# Minibinder variants against an Anaerococcus protein

The target was the putative Se/S carrier protein-like domain-containing protein from Anaerococcus.

Target sequence: MPSTLAKEIEHILFSFDTTSAAMAALDKTEHLAGARLIPLPTEIGAGCGFCLRVEKKELENALNILDKADYHKVYTLYHEGKKRVIEEYVL

Starting binder: NSLSEALKEAGLTLEELLQIISRLMDVTFAYIVKKYRRMGKKFTKADIEKHVEEFVEDAKEGLGELITDEIKEKMRKKFTEMLRKAN

Predicted complex (target, then binder):
Amino acid sequence: MPSTLAKEIEHILFSFDTTSAAMAALDKTEHLAGARLIPLPTEIGAGCGFCLRVEKKELENALNILDKADYHKVYTLYHEGKKRVIEEYVL
Amino acid sequence: NSLSEALKEAGLTLEELLQIISRLMDVTFAYIVKKYRRMGKKFTKADIEKHVEEFVEDAKEGLGELITDEIKEKMRKKFTEMLRKAN
């Protein structure tokens, strides 16, 4: 595992208001590289929910598949050394 | 007490954490079963091992330090049993 500080985006996360929305988004995007549901990361906030994670290279493909009504927010995920950083991605 | 500290920082009780894990487990299980039914396939031993480790990794990715080694082992045992029974 690299320990050096890096600001290279690794994944894109889509958040959702409901579990149903998350599952529907996964169904639509299941062919994209690295498409998985993960729990809402604690860096985003306390609560229950899921994010759809895709690899960075799939951002545009996911946005072509998902309408703005299909998700809540988009985030980038990367590491600065050992620290995981999640930031809102403004479209 | 590092789990206790991590829970406090996340604004979660242990019960809430376990509920989140249970929900992820149920959703992931439903998705995997649906996928194999579409393919007309049953789970091999290797399939089960892969899906169990991916489930643990997904939980760890979202919840970080909240997913302790003890929790991982319980997740592995329970999810393995679920997949075997679904076969």

All structures and effects on binding were computed, and none was tested by experiment.

Design 1. The R23N variant was predicted to associate with the target more readily than the starting binder. In binder helix 2, R23 had hydrogen-bonded to target T19 and rested against target F50, whereas the shorter, neutral asparagine only grazed target C48 and F50. Losing contacts did not explain the gain, though a long, charged side chain may have been costly to accommodate there. This design became the current lead.

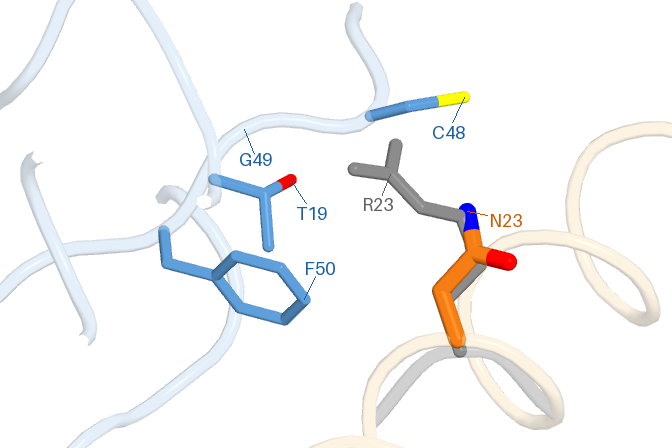
R23N near target T19, C48 and F50, with the old side chain in gray, the new one in orange and target residues in blue. These views use one predicted model apiece and draw its polar contacts as dashes; the discussion ignores those that don't recur across predictions.

Design 2. With D58E/E61R in place, modeled engagement of the target was far worse than for the current lead. Both original residues sat in binder helix 3 against target I38, with D58 forming a salt bridge to target R36 and E61 to target R53. The variant could not be placed reliably on the target. An arginine facing R53 plausibly caused repulsion, but its effect was not separated from that of lengthening residue 58. Neither change was kept.

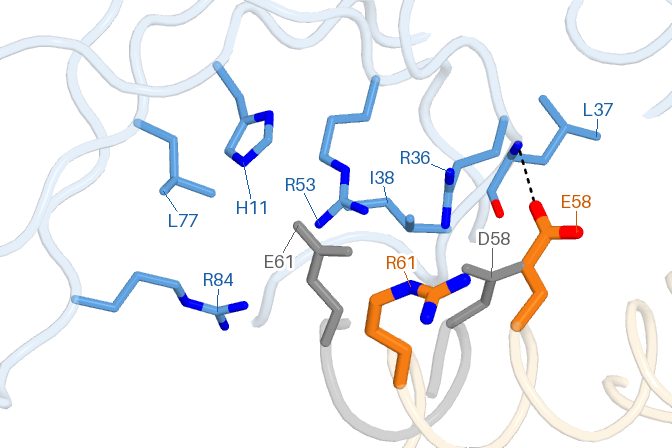
D58E/E61R with target R36, I38, R53 and R84.

Design 3. The expected effect of E61G/G62S on affinity was strongly detrimental. In the current lead, E61 paired with target R53, and the backbone of neighboring G62 hydrogen-bonded to that of target T42. No dependable bound structure emerged for the variant. Removing the acid, loosening the helix with a new glycine or crowding position 62 could each have contributed. The pair was dropped.

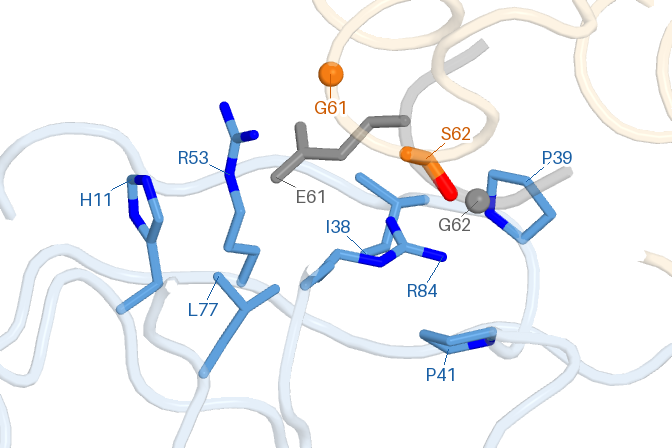
E61G/G62S beside target I38, P39, R53 and R84.

Design 4. The call for D58M/E61D was that predicted binding stayed about flat. Methionine gave up the salt bridge from binder position 58 to target R36 and lay along target R36 and L37. Binder D61 retained the pairing with target R53 and also reached R36. Elsewhere, binder G62 gained a backbone hydrogen bond to target R84, while binder E54 lost target R36 and binder R38 lost its bridge to target E30. Gains and losses apparently balanced, and the current lead stayed.

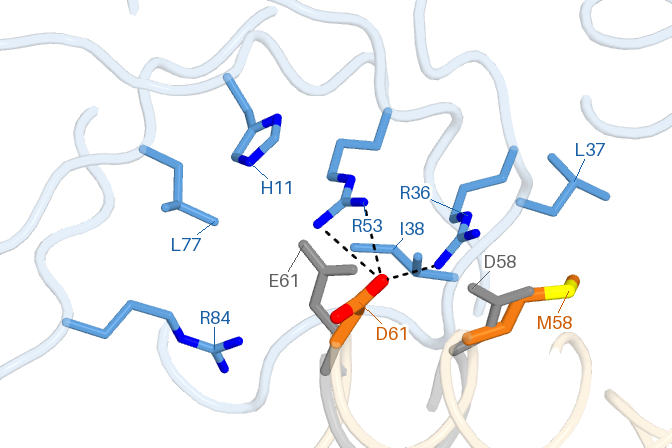
D58M/E61D among target R36, L37, I38 and R53.

Design 5. Engineering in G62I was predicted to give the target a far looser partner. The isoleucine pressed against target I38 and P39, and binder Y31 picked up contact with target D27, but the backbone hydrogen bond to target T42 disappeared. So did the salt bridges from binder E54 to target R36 and from binder R38 to target E30. Glycine probably allowed helix 3 a close approach that a side chain obstructed. G62 was retained.

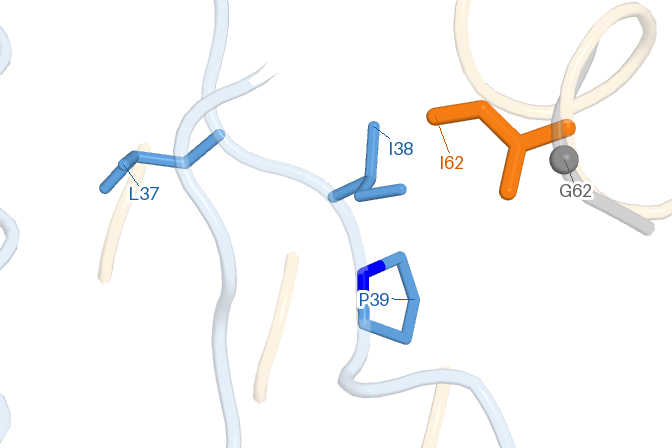
G62I near target L37, I38 and P39, with the old binder laid onto the new pose.

Design 6. The K34Y variant was expected to associate about as readily as the current lead. In binder helix 2, the lysine's salt bridge to target D27 gave way to tyrosine packing against the same residue. Binder Y31 also met D27, and binder R38 lost its bridge to target E30. The added packing may have offset the lost charge pairing. The change was not carried forward.

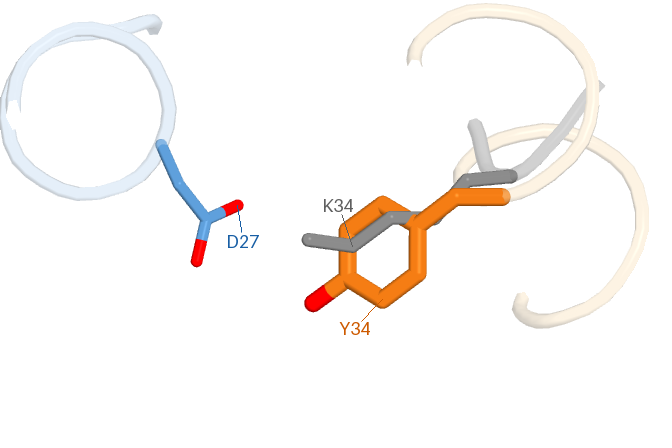
K34Y next to target D27.

Design 7. With K34R/L63W in place, the target was predicted to be engaged far less well than by the current lead. Arginine preserved the salt bridge to target D27, and tryptophan in binder helix 3 leaned on target P39 as leucine had. The contacts thus left the loss unexplained. A poor fit of the bulky indole was one possibility, though this pair alone could not assign the cause. Both changes were set aside.

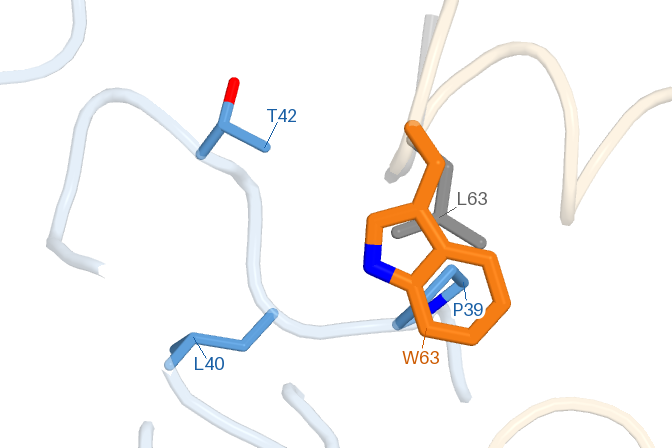
L63W alongside target P39, L40 and T42.

Design 8. The computed effect of V27M/G62V on affinity was severely detrimental. V27 in binder helix 2 had nestled against target M23 and F50, while binder G62 had bonded to the backbone of target T42. The variant had no trustworthy placement from which to read new contacts. Valine is branched like the isoleucine of design 5, so position 62 was a likely cause, and the tolerance for methionine at 27 remained unknown. The current lead stood.

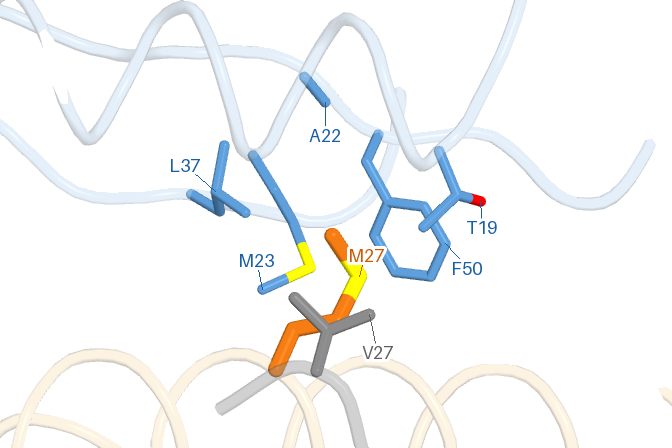
V27M near target T19, M23, L37 and F50.

Design 9. For E54N/D58G, the call was that predicted binding went sharply down. Both helix 3 acids had formed salt bridges with target R36. Binder N54 now only brushed that arginine, and G58 scarcely reached target R36 through P39. New helix 2 contacts, from V27 to target T19 and Y31 to target M23, did not compensate, and binder K35 replaced R38 as the salt-bridge partner of target E30. Design 4 had tolerated losing the same R36 bridges, but had supplied another acid and methionine packing. Leaving R36 unpartnered, perhaps with a helix weakened by glycine, seemed the likelier problem. Neither change was adopted.

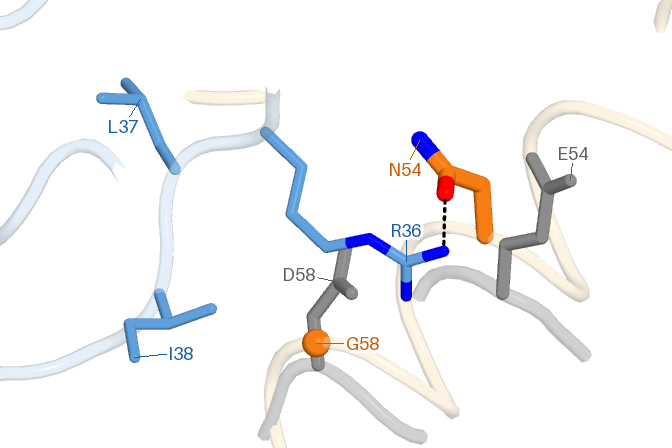
E54N/D58G with target R36, L37 and I38.

Design 10. Building L24F/Y31H into helix 2 was predicted to give the target a tighter partner. Binder L24 had contacted target P39 and F50, and phenylalanine kept these while extending to target L37 and I38. Histidine reproduced the tyrosine's contact with target L26 and its hydrogen bond to target E30. Fuller coverage of the hydrophobic patch by F24 was the more plausible source of the gain, although it was not tested alone. Both changes entered the current lead, joining R23N.

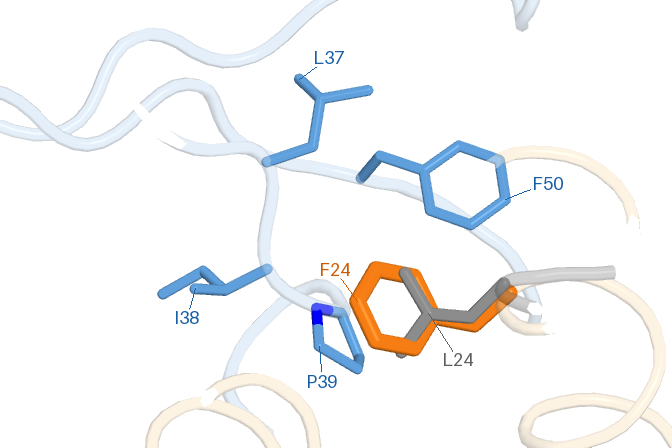
L24F beside target L37, I38, P39 and F50.

Design 11. The H31Y/E61L variant was modeled as associating more readily than the current lead. The restored tyrosine kept the contacts with target L26 and E30, adding packing against target M23 and a hydrogen bond to target D27. Leucine surrendered the salt bridge to target R53 but still lay against it and I38, newly reached target H11, and preserved the backbone hydrogen bond to target R84. Binder E57 also gained a salt bridge to target R36. Nonpolar packing appeared able to replace charge at position 61, though the credit could not be divided between the changes. This became the current lead.

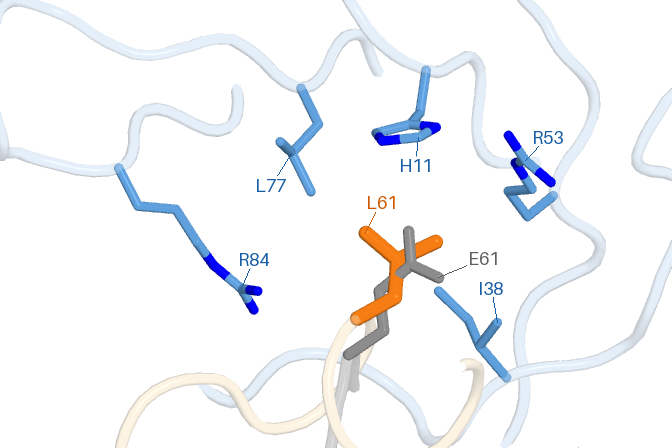
E61L among target H11, I38, R53 and R84.

Design 12. With Y31W/E54R in place, the target was expected to be engaged about as well as by the current lead. Tryptophan covered target M23, L26 and E30 and hydrogen-bonded to D27, but no longer to E30, which gained a salt bridge from binder K35. Binder R54 made no lasting contact, and the bridges from binder positions 54 and 57 to target R36 were lost. Binder D58 remained paired with R36, which may have sufficed. The changes were not kept.

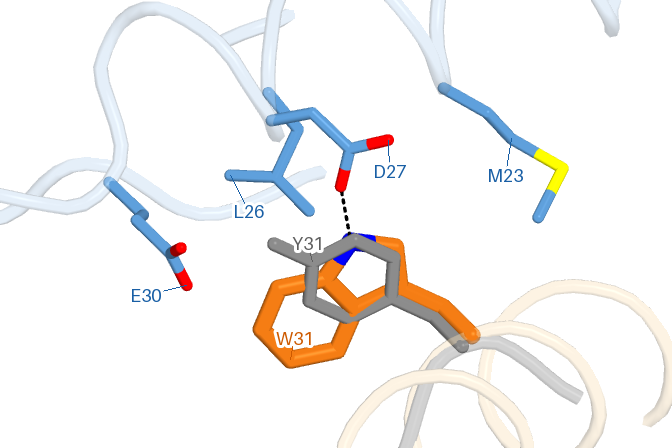
Y31W with target M23, L26, D27 and E30.

Design 13. The predicted effect of L61H/G62I on affinity was heavily detrimental. Histidine made only glancing contact with target H11, R53 and R84, where leucine had been well seated. In the current lead, the backbone of G62 now bonded to target R84, and isoleucine kept that bond while meeting target I38 and P39. Binder K35 gained a bridge to target E30, but binder A10, F24 and E57 lost target T42, L37 and R36, respectively. These scattered losses suggested a displaced binder, and G62I alone had been costly in design 5. The current lead was unchanged.

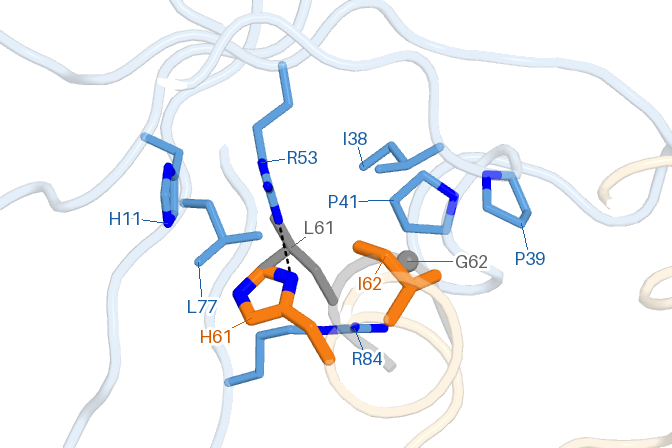
L61H/G62I near target H11, I38, P39, R53 and R84.

Design 14. The call for K34R was essentially flat binding in the prediction. Arginine formed the same salt bridge with target D27 as lysine, so either positive side chain seemed to serve. Although obtained on a later lead, this result pointed to L63W as the probable source of the loss in design 7. K34 was left in place.

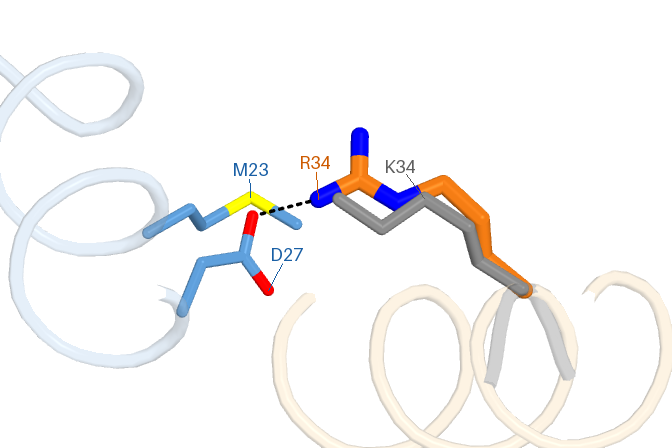
K34R beside target M23 and D27.

Design 15. Once G62Y was engineered in, the target was predicted to find the binder a much looser partner. Tyrosine kept the backbone bond to target R84, hydrogen-bonded to target H11 and lay against target I38, P39 and L77. However, binder A10, F24 and E54 lost their packing with target T42, L37 and R36, respectively. As with isoleucine, new local contacts seemed to come at the expense of the wider fit. Glycine stayed.

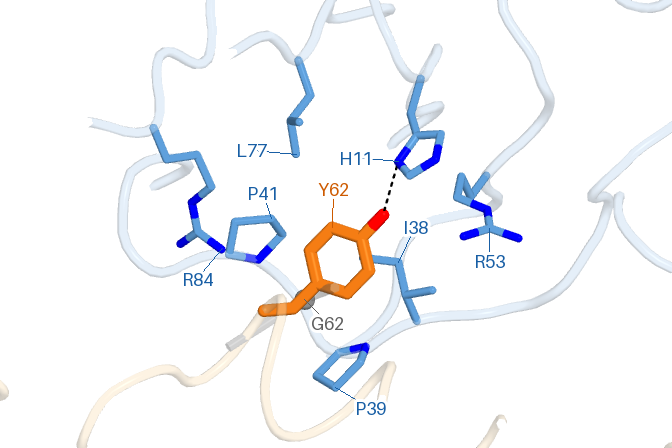
G62Y among target H11, I38, P39, L77 and R84.

Design 16. The G64A variant was computed to associate about as readily as the current lead. This binder loop position only skimmed target R84, whether as glycine or alanine. Unlike position 62, it apparently had room for a side chain, but the methyl group added no useful contact. The change was not taken up.

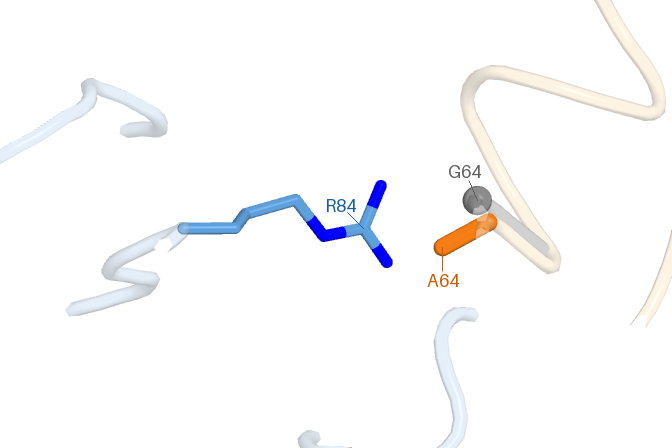
G64A next to target R84.

The best binder overall was design 11, which carried R23N/L24F/E61L, with position 31 back at its original tyrosine. It was predicted to bind far better than the starting binder, and its interface was modeled with confidence.

Final binder: NSLSEALKEAGLTLEELLQIISNFMDVTFAYIVKKYRRMGKKFTKADIEKHVEEFVEDAKLGLGELITDEIKEKMRKKFTEMLRKAN

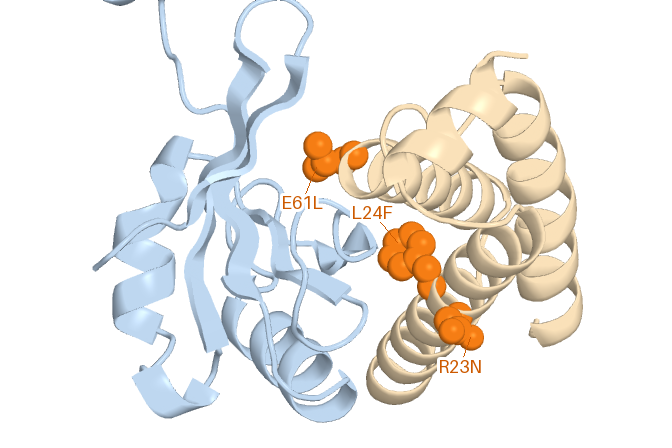
The whole final complex, with the target in pale blue, the binder in pale orange and the side chains that differ from the start as orange spheres.

On binder helix 2, the predictions favored hydrophobic coverage: an aromatic F24 over target L37, I38, P39 and F50, with V27 against target M23 and F50. Small, neutral asparagine was preferred to arginine at binder position 23. Position 31 suited a hydrogen-bonding ring that could lie on target L26 and reach target D27 or E30. Binder K34 and R38 paired with target D27, although position 34 also accepted arginine or tyrosine. From helix 1, A10 rested against target T42.

On binder helix 3, the predictions favored keeping an acid within reach of target R36, a role shared by E54, E57 and D58. They also favored a design with leucine at 61 against target H11, I38 and R53, glycine at 62, and leucine at 63 on target P39. The clearest thing to avoid was a side chain at binder position 62, since every design carrying one was predicted to bind far worse, even when it added contacts. Paired changes also argued, less directly, against tryptophan at 63, arginine at 61, and stripping the acids from 54 and 58 together.